Engineer: Phe212 will come up often here, a phenylalanine in a lysine-rich loop of our target, a DUF4435 domain-containing protein from Pseudomonas. Before going residue by residue, what are the two chains?

Analyst: They are the target and a 91-residue minibinder.

Target sequence: MTFTRTNSGRSNLHAFLGVNVVVYTEGGEFDKEKKQSSCSIDAVFWKGFFSRFLPDLTYEIRPLGSKDNLLPHAQDVASSKISNTIVVMDRDHDHHRRCLIEHPCVIYTFGYSWENDAWRAEAVISKLERISVRGVSAETAEAIRSKCRNFFADFNRLIFVDVLCSLQRVQGIHREKFWGFVDARDLNRVKVKREVFKKLILTIKEGRVKKFKYSGGDRVVAERDCYGKLWAKFLYDVFCNCFREVTGQKNLTRDMADVLVAEHFQYTDLNRDTEIRDYYQAKAHTLAQVLS

Starting design: MEDFEDDFEDFKDLLDLVYLDSLEDFAEDNIEAIKERHYNRGIERYKETGDEEEYKEYLEKLDEFLELLEDEFIKRFFERAENGESDDDEE

In silico complex, binder last:
């Protein structure tokens, strides 16, 4: 307890816990009555990252809820005020906003959030294969991949607006009602509802939001920059559609599917997602060097 | 095609969202995203049909469409530049 009140105390917490490092992450619901965070799906994802890319590292993960709770720790790590500490967090649009905290022990997701990096076609295919007596046909696997490509083929326009709004810290995609933008009547051709998209653009143009500066830099990429819950909801619907076809059973809950997918990040075949693979390999390599 | 018409209208609406000094960078990024979108659609269609003639025709139409987007960006850039810096005053 005294270790967490000073820079020295926070730097020594790992030794008190008997691990190499303490890892702070997003997520979890802080239960005021229990004085603890619940299990965090973010933490499940990051455990997969460490198991996959840094299997020799011993650590204690502590979910802190919101990103705002993480940022002071990340700043203290980056300024060398604390040591033996790793902070992991969702990227959001911070690379577009030029506000990434740059330090080997501060690691962002590759995409907007863990959902972008874990909810992959290959993860869905693999989970369906594990639960199917007959396996998943090559045709079904390719259909899943095609649905993912077709989704992003249409959603770039919405993601550009969401990034622009994020640069001015105003709401683009409604974070609670995001599915209202989506016409998913045919999972083979999911598209943005044009009338809803036009209403969003009109609201912005009518002076509710100033014109945006767009300074260049990283290009907007829908797969990377998409609001993670939007992407995860789409892939969950694809998974459920295939799950019913393969098993004949009622669908898993969204929460159960999220946990399975987050846990699966340790194993996902990333040979079709080489940017994600290479990003995490490089981050793990740099981290290992600093910790050695 | 309907997809090209929708993309063109949305491209125009998107260009209206940014300051003039951002217009070139934003237009370039949007055109590249549209190009990648339609190349991916064309490849998937070709894989499904094997119809090489349909695919070649699609690529020719896509090249024409990309030129149309570039022309629209150029038109808007000069129109806004000629109307003065009212769009830029908010920087």
């Amino acid at each position: 307890m005294t270790f967490t009140r000073t820079n020295s105390g926070r730097s020594n917490l790992h030794a008190f816990l008997g691990v190499n490092v303490v890892v702070y992450t997003e997520g979890g619901e802080f239960d005021k009555e229990k004085k603890q965070s619940s299990c965090s799906i973010d933490a499940v994802f990051w455990k997969g990252f460490f198991s996959r890319f840094l299997p020799d590292l011993t650590y204690e993960i502590r979910p802190l809820g919101s990103k705002d709770n993480l940022l002071p720790h990340a700043q203290d790590v980056a300024s060398s005020k604390i040591s033996n500490t790793i902070v992991v967090m969702d990227r959001d649009h911070d690379h577009h906003r030029r506000c990434l905290i740059e330090h080997p022990c501060v690691i962002y997701t590759f995409g907007y959030s863990w959902e972008n990096d874990a909810w992959r076609a290959e993860a869905v295919i693999s989970k369906l294969e594990r639960i199917s007596v007959r396996g998943v046909s090559a045709e079904t696997a390719e259909a899943i991949r095609s649905k993912c490509r077709n989704f992003f083929a249409d959603f770039n326009r919405l993601i550009f607006v969401d990034v622009l709004c994020s640069l001015q810290r105003v709401q683009g995609i409604h974070r609670e009602k995001f599915w209202g933008f989506v016409d998913a009547r045919d999972l083979n051709r999911v598209k943005v509802k044009r009338e809803v998209f036009k209403k969003l653009i009109l609201t912005i143009k009518e002076g509710r939001v100033k014109k945006f500066k767009y300074s260049g830099g990283d290009r907007v990429v829908a797969e990377r920059d998409c609001y993670g819950k939007l992407w995860a909801k789409f892939l969950y619907d694809v998974f459920c559609n295939c799950f019913r076809e393969v098993t004949g059973q009622k669908n898993l809950t969204r929460d159960m599917a999220d946990v399975l997918v987050a846990e699966h990040f340790q194993y996902t075949d990333l040979n079709r997602d080489t940017e994600i693979r290479d990003y995490y390999q490089a981050k793990a390599h740099t981290l290992a060097q600093v910790l050695s | 095609m309907e997809d090209f018409e929708d993309d063109f209208e949305d491209f125009k609406d998107l260009l209206d969202l940014v300051y003039l000094d951002s217009l070139e960078d934003f237009a370039e990024d949007n055109i590249e995203a549209i190009k990648e979108r339609h190349y991916n659609r064309g490849i998937e269609r070709y894989k499904e049909t094997g119809d090489e003639e349909e695919y070649k025709e699609y690529l020719e139409k896509l090249d024409e469409f990309l030129e149309l987007l570039e022309d629209e960006f150029i038109k808007r850039f000069f129109e806004r530049a000629e109307n003065g810096e009212s769009d830029d005053d908010e920087e």

Everything discussed here, structures and outcomes alike, is computed from a model's own judgement of the interface; nothing has been measured in the lab.

Engineer: What does the starting design do around Phe212?

Analyst: The binder's first helix ends there. Its Leu17 and Tyr19 both pair with Phe212 backbone to backbone, and Leu17, Val18 and Tyr19 pack against its ring. Earlier in that helix, a run of aspartates faces the target's Arg157, Arg194 and Lys205. The binder's second helix covers Phe160 and Tyr214, and its Arg41 pairs with the target's Asp154.

Engineer: Start with Leu17, near the end of helix 1. How does L17R change affinity for the target?

Analyst: It probably lowers it, and by a lot. In the reference, Leu17 packs on Leu164, Lys205 and Phe212. The model finds no settled position for Arg17. A likely reason is that a charged side chain replaces a greasy one, close to a lysine that would repel it. The starting design remains the reference.

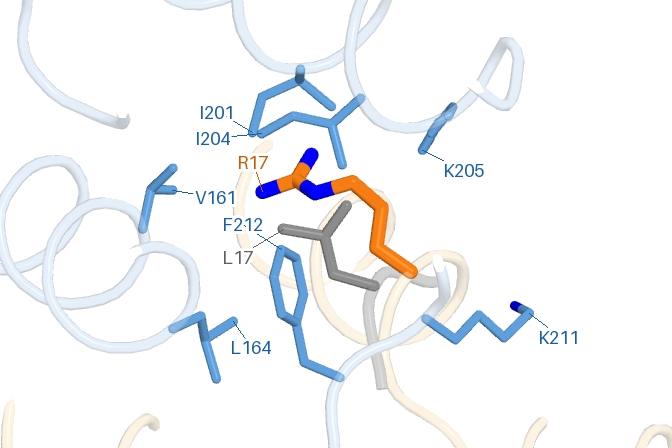
L17R laid onto the earlier design's pose, with the old side chain in gray, the new one in orange, and target residues including Leu164, Lys205 and Phe212 in blue. Throughout, dashed lines are the polar contacts of just the one model drawn; the text counts only contacts that most of the models share.

Engineer: Asn30 is on helix 2, against the target's Phe160. Which direction does the affinity move with N30Q?

Analyst: Upward, by prediction. Asn30 only packs on Phe160, whereas Gln30 hydrogen-bonds to the target's Asn156. The replacement keeps the amide and lengthens the side chain, which may be what lets it reach. Other contacts shift too: Leu14 and Leu17 now touch Phe160 and Arg37 gains a salt bridge with Asp154, while Asp3 loses its salt bridge with Arg189. The mutant with Gln30 becomes the reference.

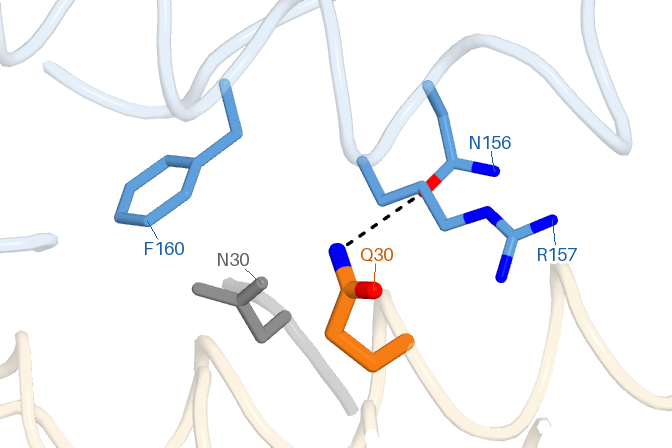
N30Q, with the target's Asn156, Arg157 and Phe160.

Engineer: Now Asp6, on helix 1, which forms a salt bridge with the target's Arg194. Is it correct to say that the D6E variant outperforms the reference in binding?

Analyst: Incorrect; its predicted performance is on par. Glu6 keeps both the salt bridge and the packing on Arg194, and the residue's backbone adds a hydrogen bond to that arginine. The charge is the same and so is the partner, so the small difference in length seems to matter little. The reference doesn't change.

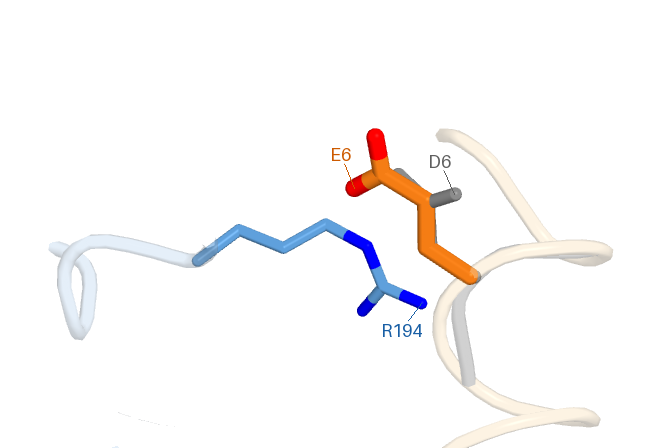
D6E, with the target's Arg194.

Engineer: Tyr19 is in the loop after helix 1, beside Phe212. How does Y19D change affinity?

Analyst: It probably leaves it unchanged. Tyr19 packs on Lys211, Phe212 and Lys213. Asp19 gives up the first two but forms a salt bridge with Lys213, and the backbone pairing with Phe212 survives. The new charge pair may make up for the lost aromatic packing. Nearby, Leu14 and Leu17 lose their contact with Phe160. Tyr19 stays in the reference.

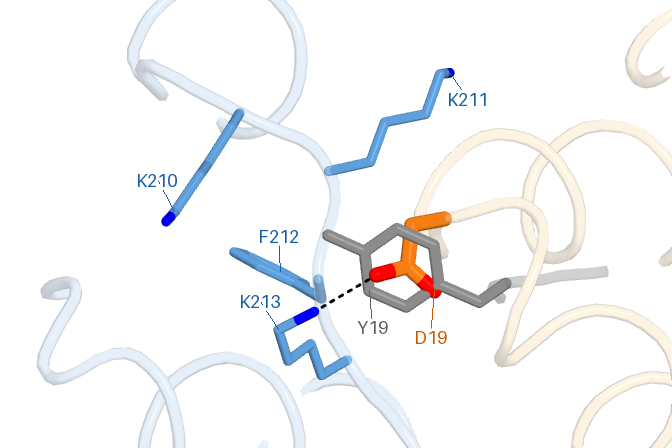
Y19D, with the target's Lys210, Lys211, Phe212 and Lys213.

Engineer: Asp29, on helix 2, hydrogen-bonds to the target's Tyr214. Which way does the affinity go with D29Q?

Analyst: Downward, the model expects. That isn't obvious from the contacts: Gln29 keeps the hydrogen bond to Tyr214, packs on Arg219 as well, and bonds to the backbone of Val220. What it lacks is a negative charge near Arg219, which may be the cost. Leu17 also loses its contact with Phe160. Asp29 is kept.

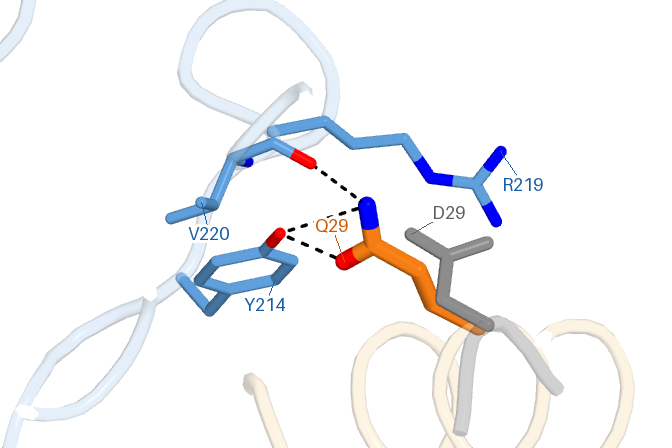
D29Q, with the target's Tyr214, Arg219 and Val220.

Engineer: Glu90 is in the binder's tail, one residue from the end, and forms a salt bridge with the target's Lys213. Does the E90D variant outperform the reference?

Analyst: Incorrect to say so; the two are predicted to be on par. The shorter Asp90 loses the salt bridge and only grazes Lys210 and Lys211. Since losing it changes nothing noticeable, that tail contact probably contributes little. The reference stands.

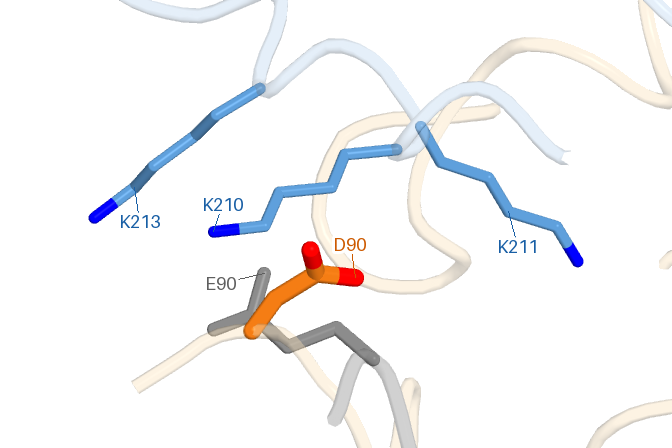
E90D, with the target's Lys210, Lys211 and Lys213.

Engineer: Back to Leu17, now that the reference carries Gln30 and this leucine also touches Phe160. How does L17R change affinity in this setting?

Analyst: It probably lowers it, again by a large margin. This time Arg17 does find a place: it packs on Ile204, bonds to the backbone of Val209 and keeps the backbone pairing with Phe212. But the packing on Phe160, Leu164 and Lys205 is gone. The new polar contact apparently can't repay the loss of a greasy side chain there. Leu17 stays.

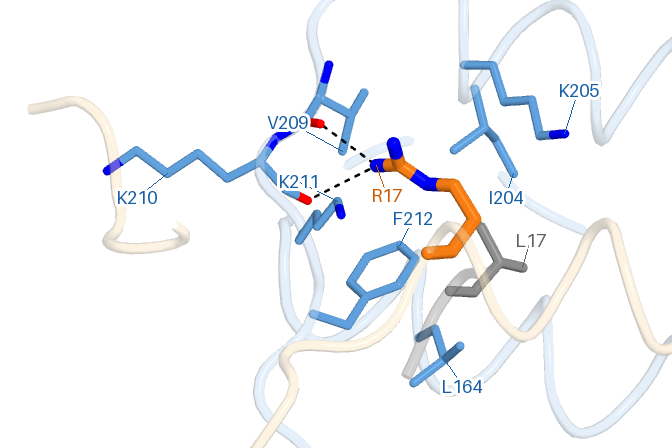
L17R in the Gln30 background, with target residues including Leu164, Lys205, Val209 and Phe212.

Engineer: One turn back along helix 1 is Leu14, which packs on Phe160. Which direction does the affinity move with L14D?

Analyst: Downward, and far, by prediction. Asp14 leaves Phe160 and rests against Phe197 instead. Contacts around it change as well: Asp7 loses its salt bridge with Arg157, and Asp13 its packing on Ile201. A charged side chain is a poor match for a greasy patch, which probably accounts for much of the drop. The reference keeps Leu14.

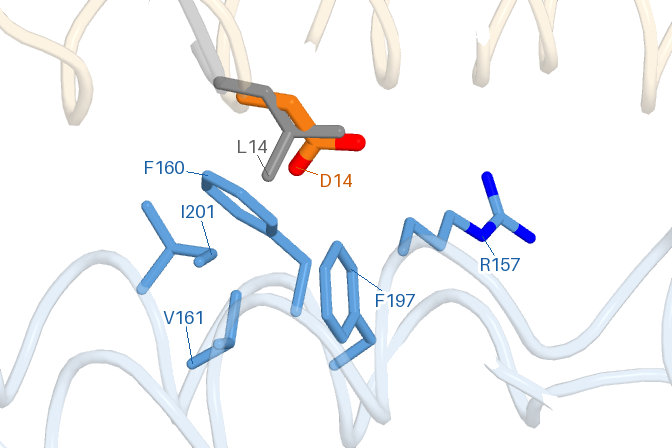
L14D, with the target's Arg157, Phe160, Val161, Phe197 and Ile201.

Engineer: Ser22 is in the loop between the first two helices, and its side chain bonds to the backbone of Tyr214. Is it correct that the S22L variant outperforms the reference?

Analyst: Incorrect; it is predicted to underperform. Leu22 packs on Lys213, Tyr214 and Ser215, more than serine touches, but it can't make the hydrogen bond. Losing that bond is the likely cost. Ser22 remains.

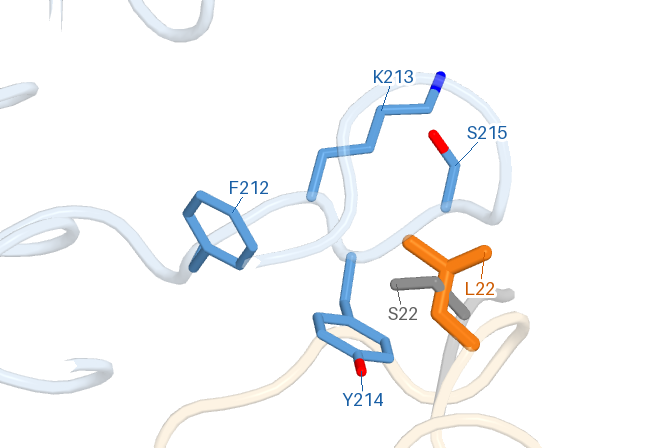
S22L, with the target's Phe212, Lys213, Tyr214 and Ser215.

Engineer: Asn40, further along helix 2, hydrogen-bonds to the target's Asn150. How does N40M change affinity?

Analyst: It probably leaves it unchanged. Met40 gives up the hydrogen bond, still packs on Asn150 and adds Arg149. Extra packing may offset the lost polar contact. Asn40 stays in the reference.

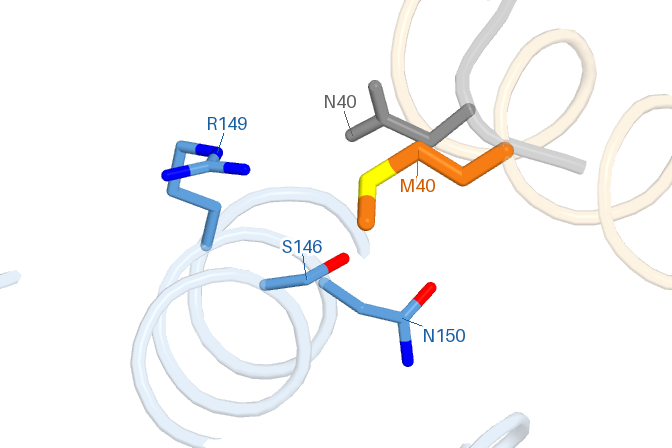
N40M, with the target's Ser146, Arg149 and Asn150.

Engineer: Asp7, on helix 1, pairs with the target's Arg157. Where does the affinity move with D7N?

Analyst: Nowhere, as far as the model can tell. Asn7 has no charge, so the salt bridge goes and only a slight touch on Arg157 is left. Asp10 also pairs with that arginine, which may be why the loss doesn't show. The reference is unchanged.

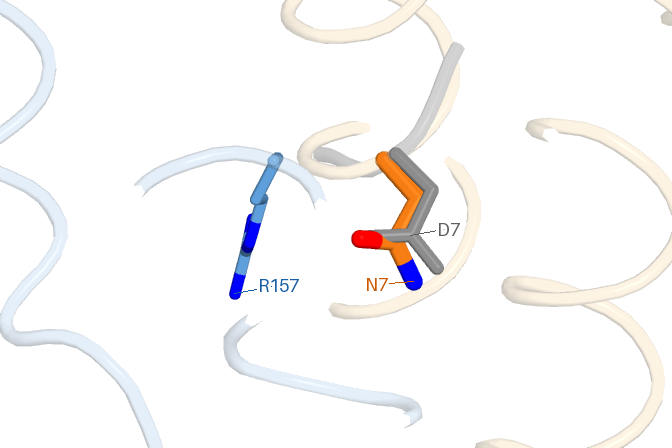
D7N, with the target's Arg157.

Engineer: Leu14 again, this time with a positive charge. Does the L14K variant outperform the reference in binding?

Analyst: Incorrect; it is predicted to fall far short. Lys14 packs on Val161 and Phe197, but the contact with Phe160 is lost, and Leu17 loses its own contact with that ring. As with aspartate, a charge here seems badly suited to greasy surroundings. Leu14 is kept.

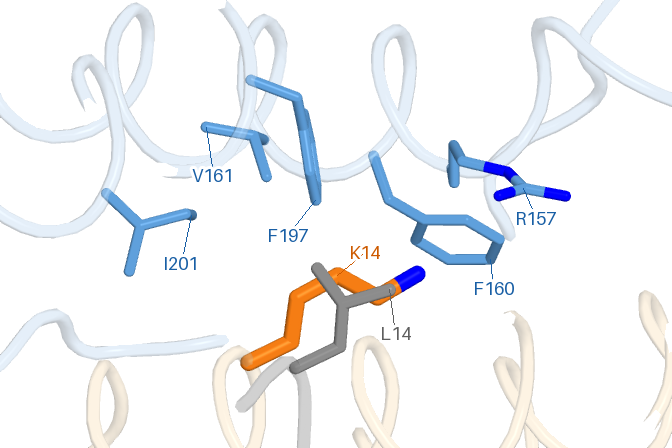
L14K, with the target's Arg157, Phe160, Val161, Phe197 and Ile201.

Engineer: Asp3, near the start of helix 1, only skims the target's Lys191. How does D3H change affinity?

Analyst: It probably doesn't. His3 skims Lys191 just as lightly, so there was little contact to lose and none is gained. The reference keeps Asp3.

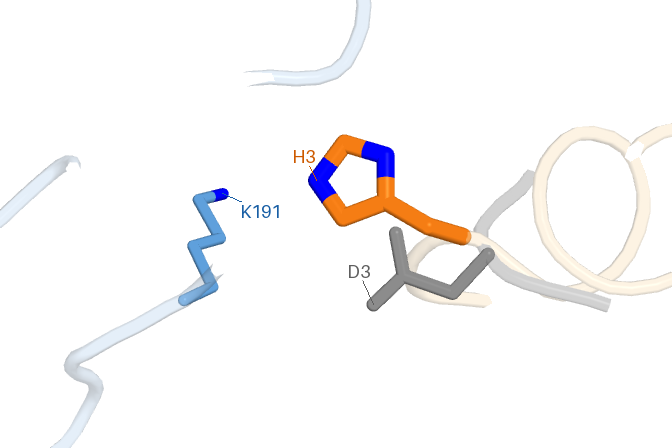
D3H, with the target's Lys191.

Engineer: Back in the loop at Ser22, which way does the affinity move with S22R?

Analyst: Downward, by prediction. Arg22 packs on Tyr214 and Ser215 but makes no hydrogen bond to the backbone of Tyr214, the same loss seen with leucine. Leu14 also comes away from Phe160. Ser22 stays.

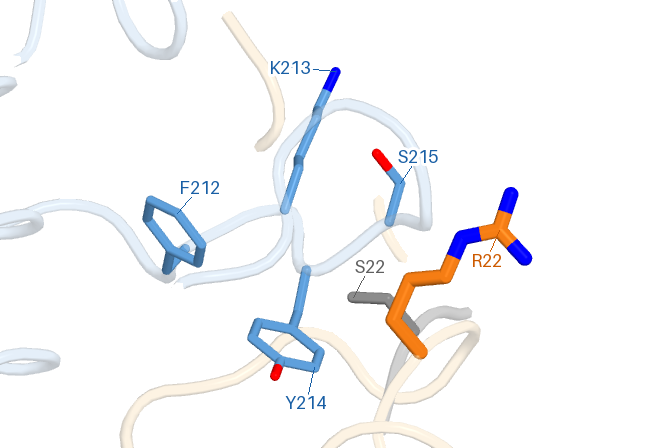
S22R, with the target's Phe212, Lys213, Tyr214 and Ser215.

Engineer: Glu48, late in helix 2, lightly touches the target's Arg189. Is it correct that the E48Q variant outperforms the reference?

Analyst: Incorrect; the prediction puts them level. Gln48 has no lasting contact with the target, and the glutamate had only a faint one, so little was at stake. Nothing is carried forward.

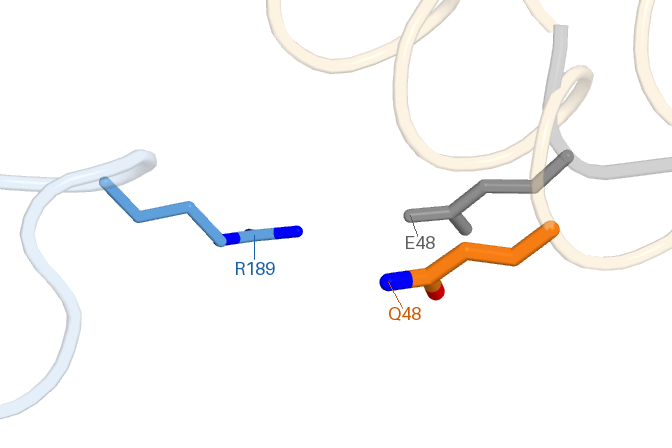
E48Q, with the target's Arg189.

Engineer: Asp10, mid-helix 1, has salt bridges with both Arg157 and Arg194 and packs on Phe197. How does D10W change affinity?

Analyst: It probably leaves it unchanged. Trp10 gives up both salt bridges and packs broadly instead, on Arg157, Arg194, Phe197 and Lys198. The large aromatic surface may roughly pay for the lost charge. Asp10 stays in the reference.

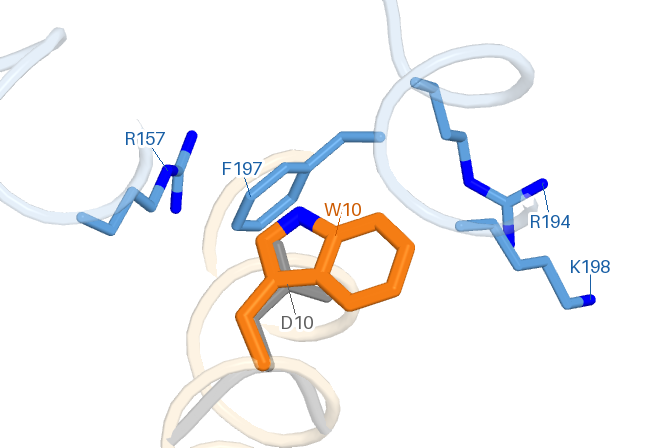
D10W, with the target's Arg157, Arg194, Phe197 and Lys198.

Engineer: And at the same position, which direction does the affinity move with D10E?

Analyst: Upward, the model predicts. Glu10 keeps both salt bridges and the packing on Phe197, and adds packing on Arg157. A longer side chain with the same charge plausibly gets both kinds of contact at once. Its neighbors adjust: Asp7 switches from Arg157 to Arg194, and Leu14 moves from Phe160 to Ile201. This mutant becomes the reference.

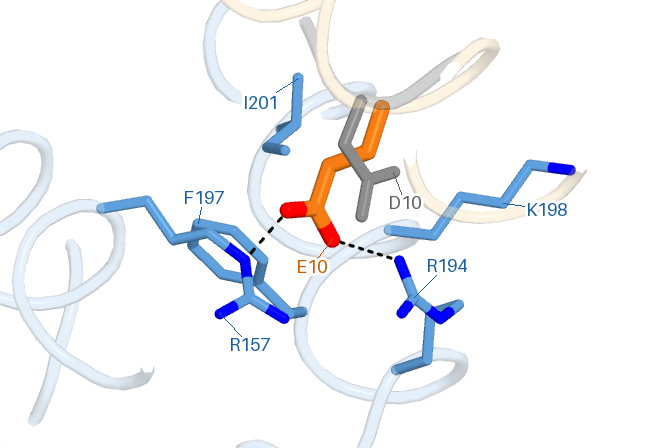
D10E, with the target's Arg157, Arg194, Phe197, Lys198 and Ile201.

Engineer: Which design is best overall?

Analyst: The one carrying N30Q and D10E together, predicted to be far better than the starting design.

Final design: MEDFEDDFEEFKDLLDLVYLDSLEDFAEDQIEAIKERHYNRGIERYKETGDEEEYKEYLEKLDEFLELLEDEFIKRFFERAENGESDDDEE

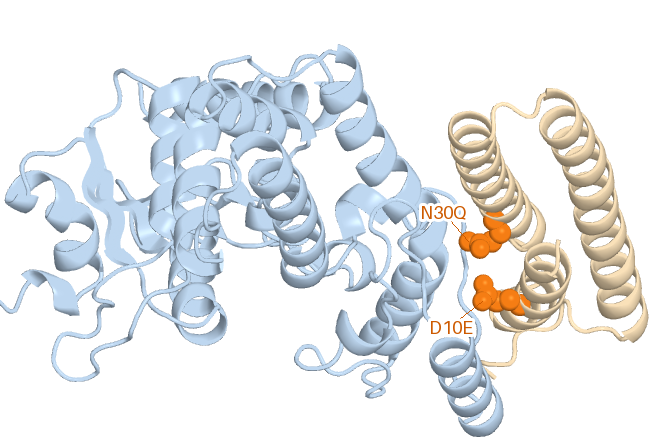
The whole final complex, with the target in pale blue, the binder in pale orange, and the side chains that differ from the start as orange spheres.

Engineer: So what does this target want from a binder?

Analyst: The predictions favor a greasy core first. Positions 14 and 17 should stay leucine or something similarly greasy, facing Phe160, Leu164 and Ile201; arginine at 17, and aspartate or lysine at 14, all cost heavily. Around that core, the target's Arg157, Arg194 and Lys205 suit acids on helix 1. Glutamate is the best choice tried at position 10, while positions 6 and 7 tolerate the changes tested.

At the Tyr214 loop, a small side chain that can hydrogen-bond, like Ser22, is favored over bulk, greasy or charged. Asp29 also looks worth keeping, though the contacts only hint at why. On helix 2, Gln30 reaching Asn156 is favored, with the caveat that other contacts shifted alongside it. Arg37 and Arg41 pair with Asp154, but neither was varied, so their worth is untested.

Positions 3, 40, 48 and 90 gave no predicted change with the one replacement tried at each, and Tyr19 could become aspartate without apparent loss. The main things to avoid are charges in the greasy core and contacts gained at the expense of Ser22's hydrogen bond.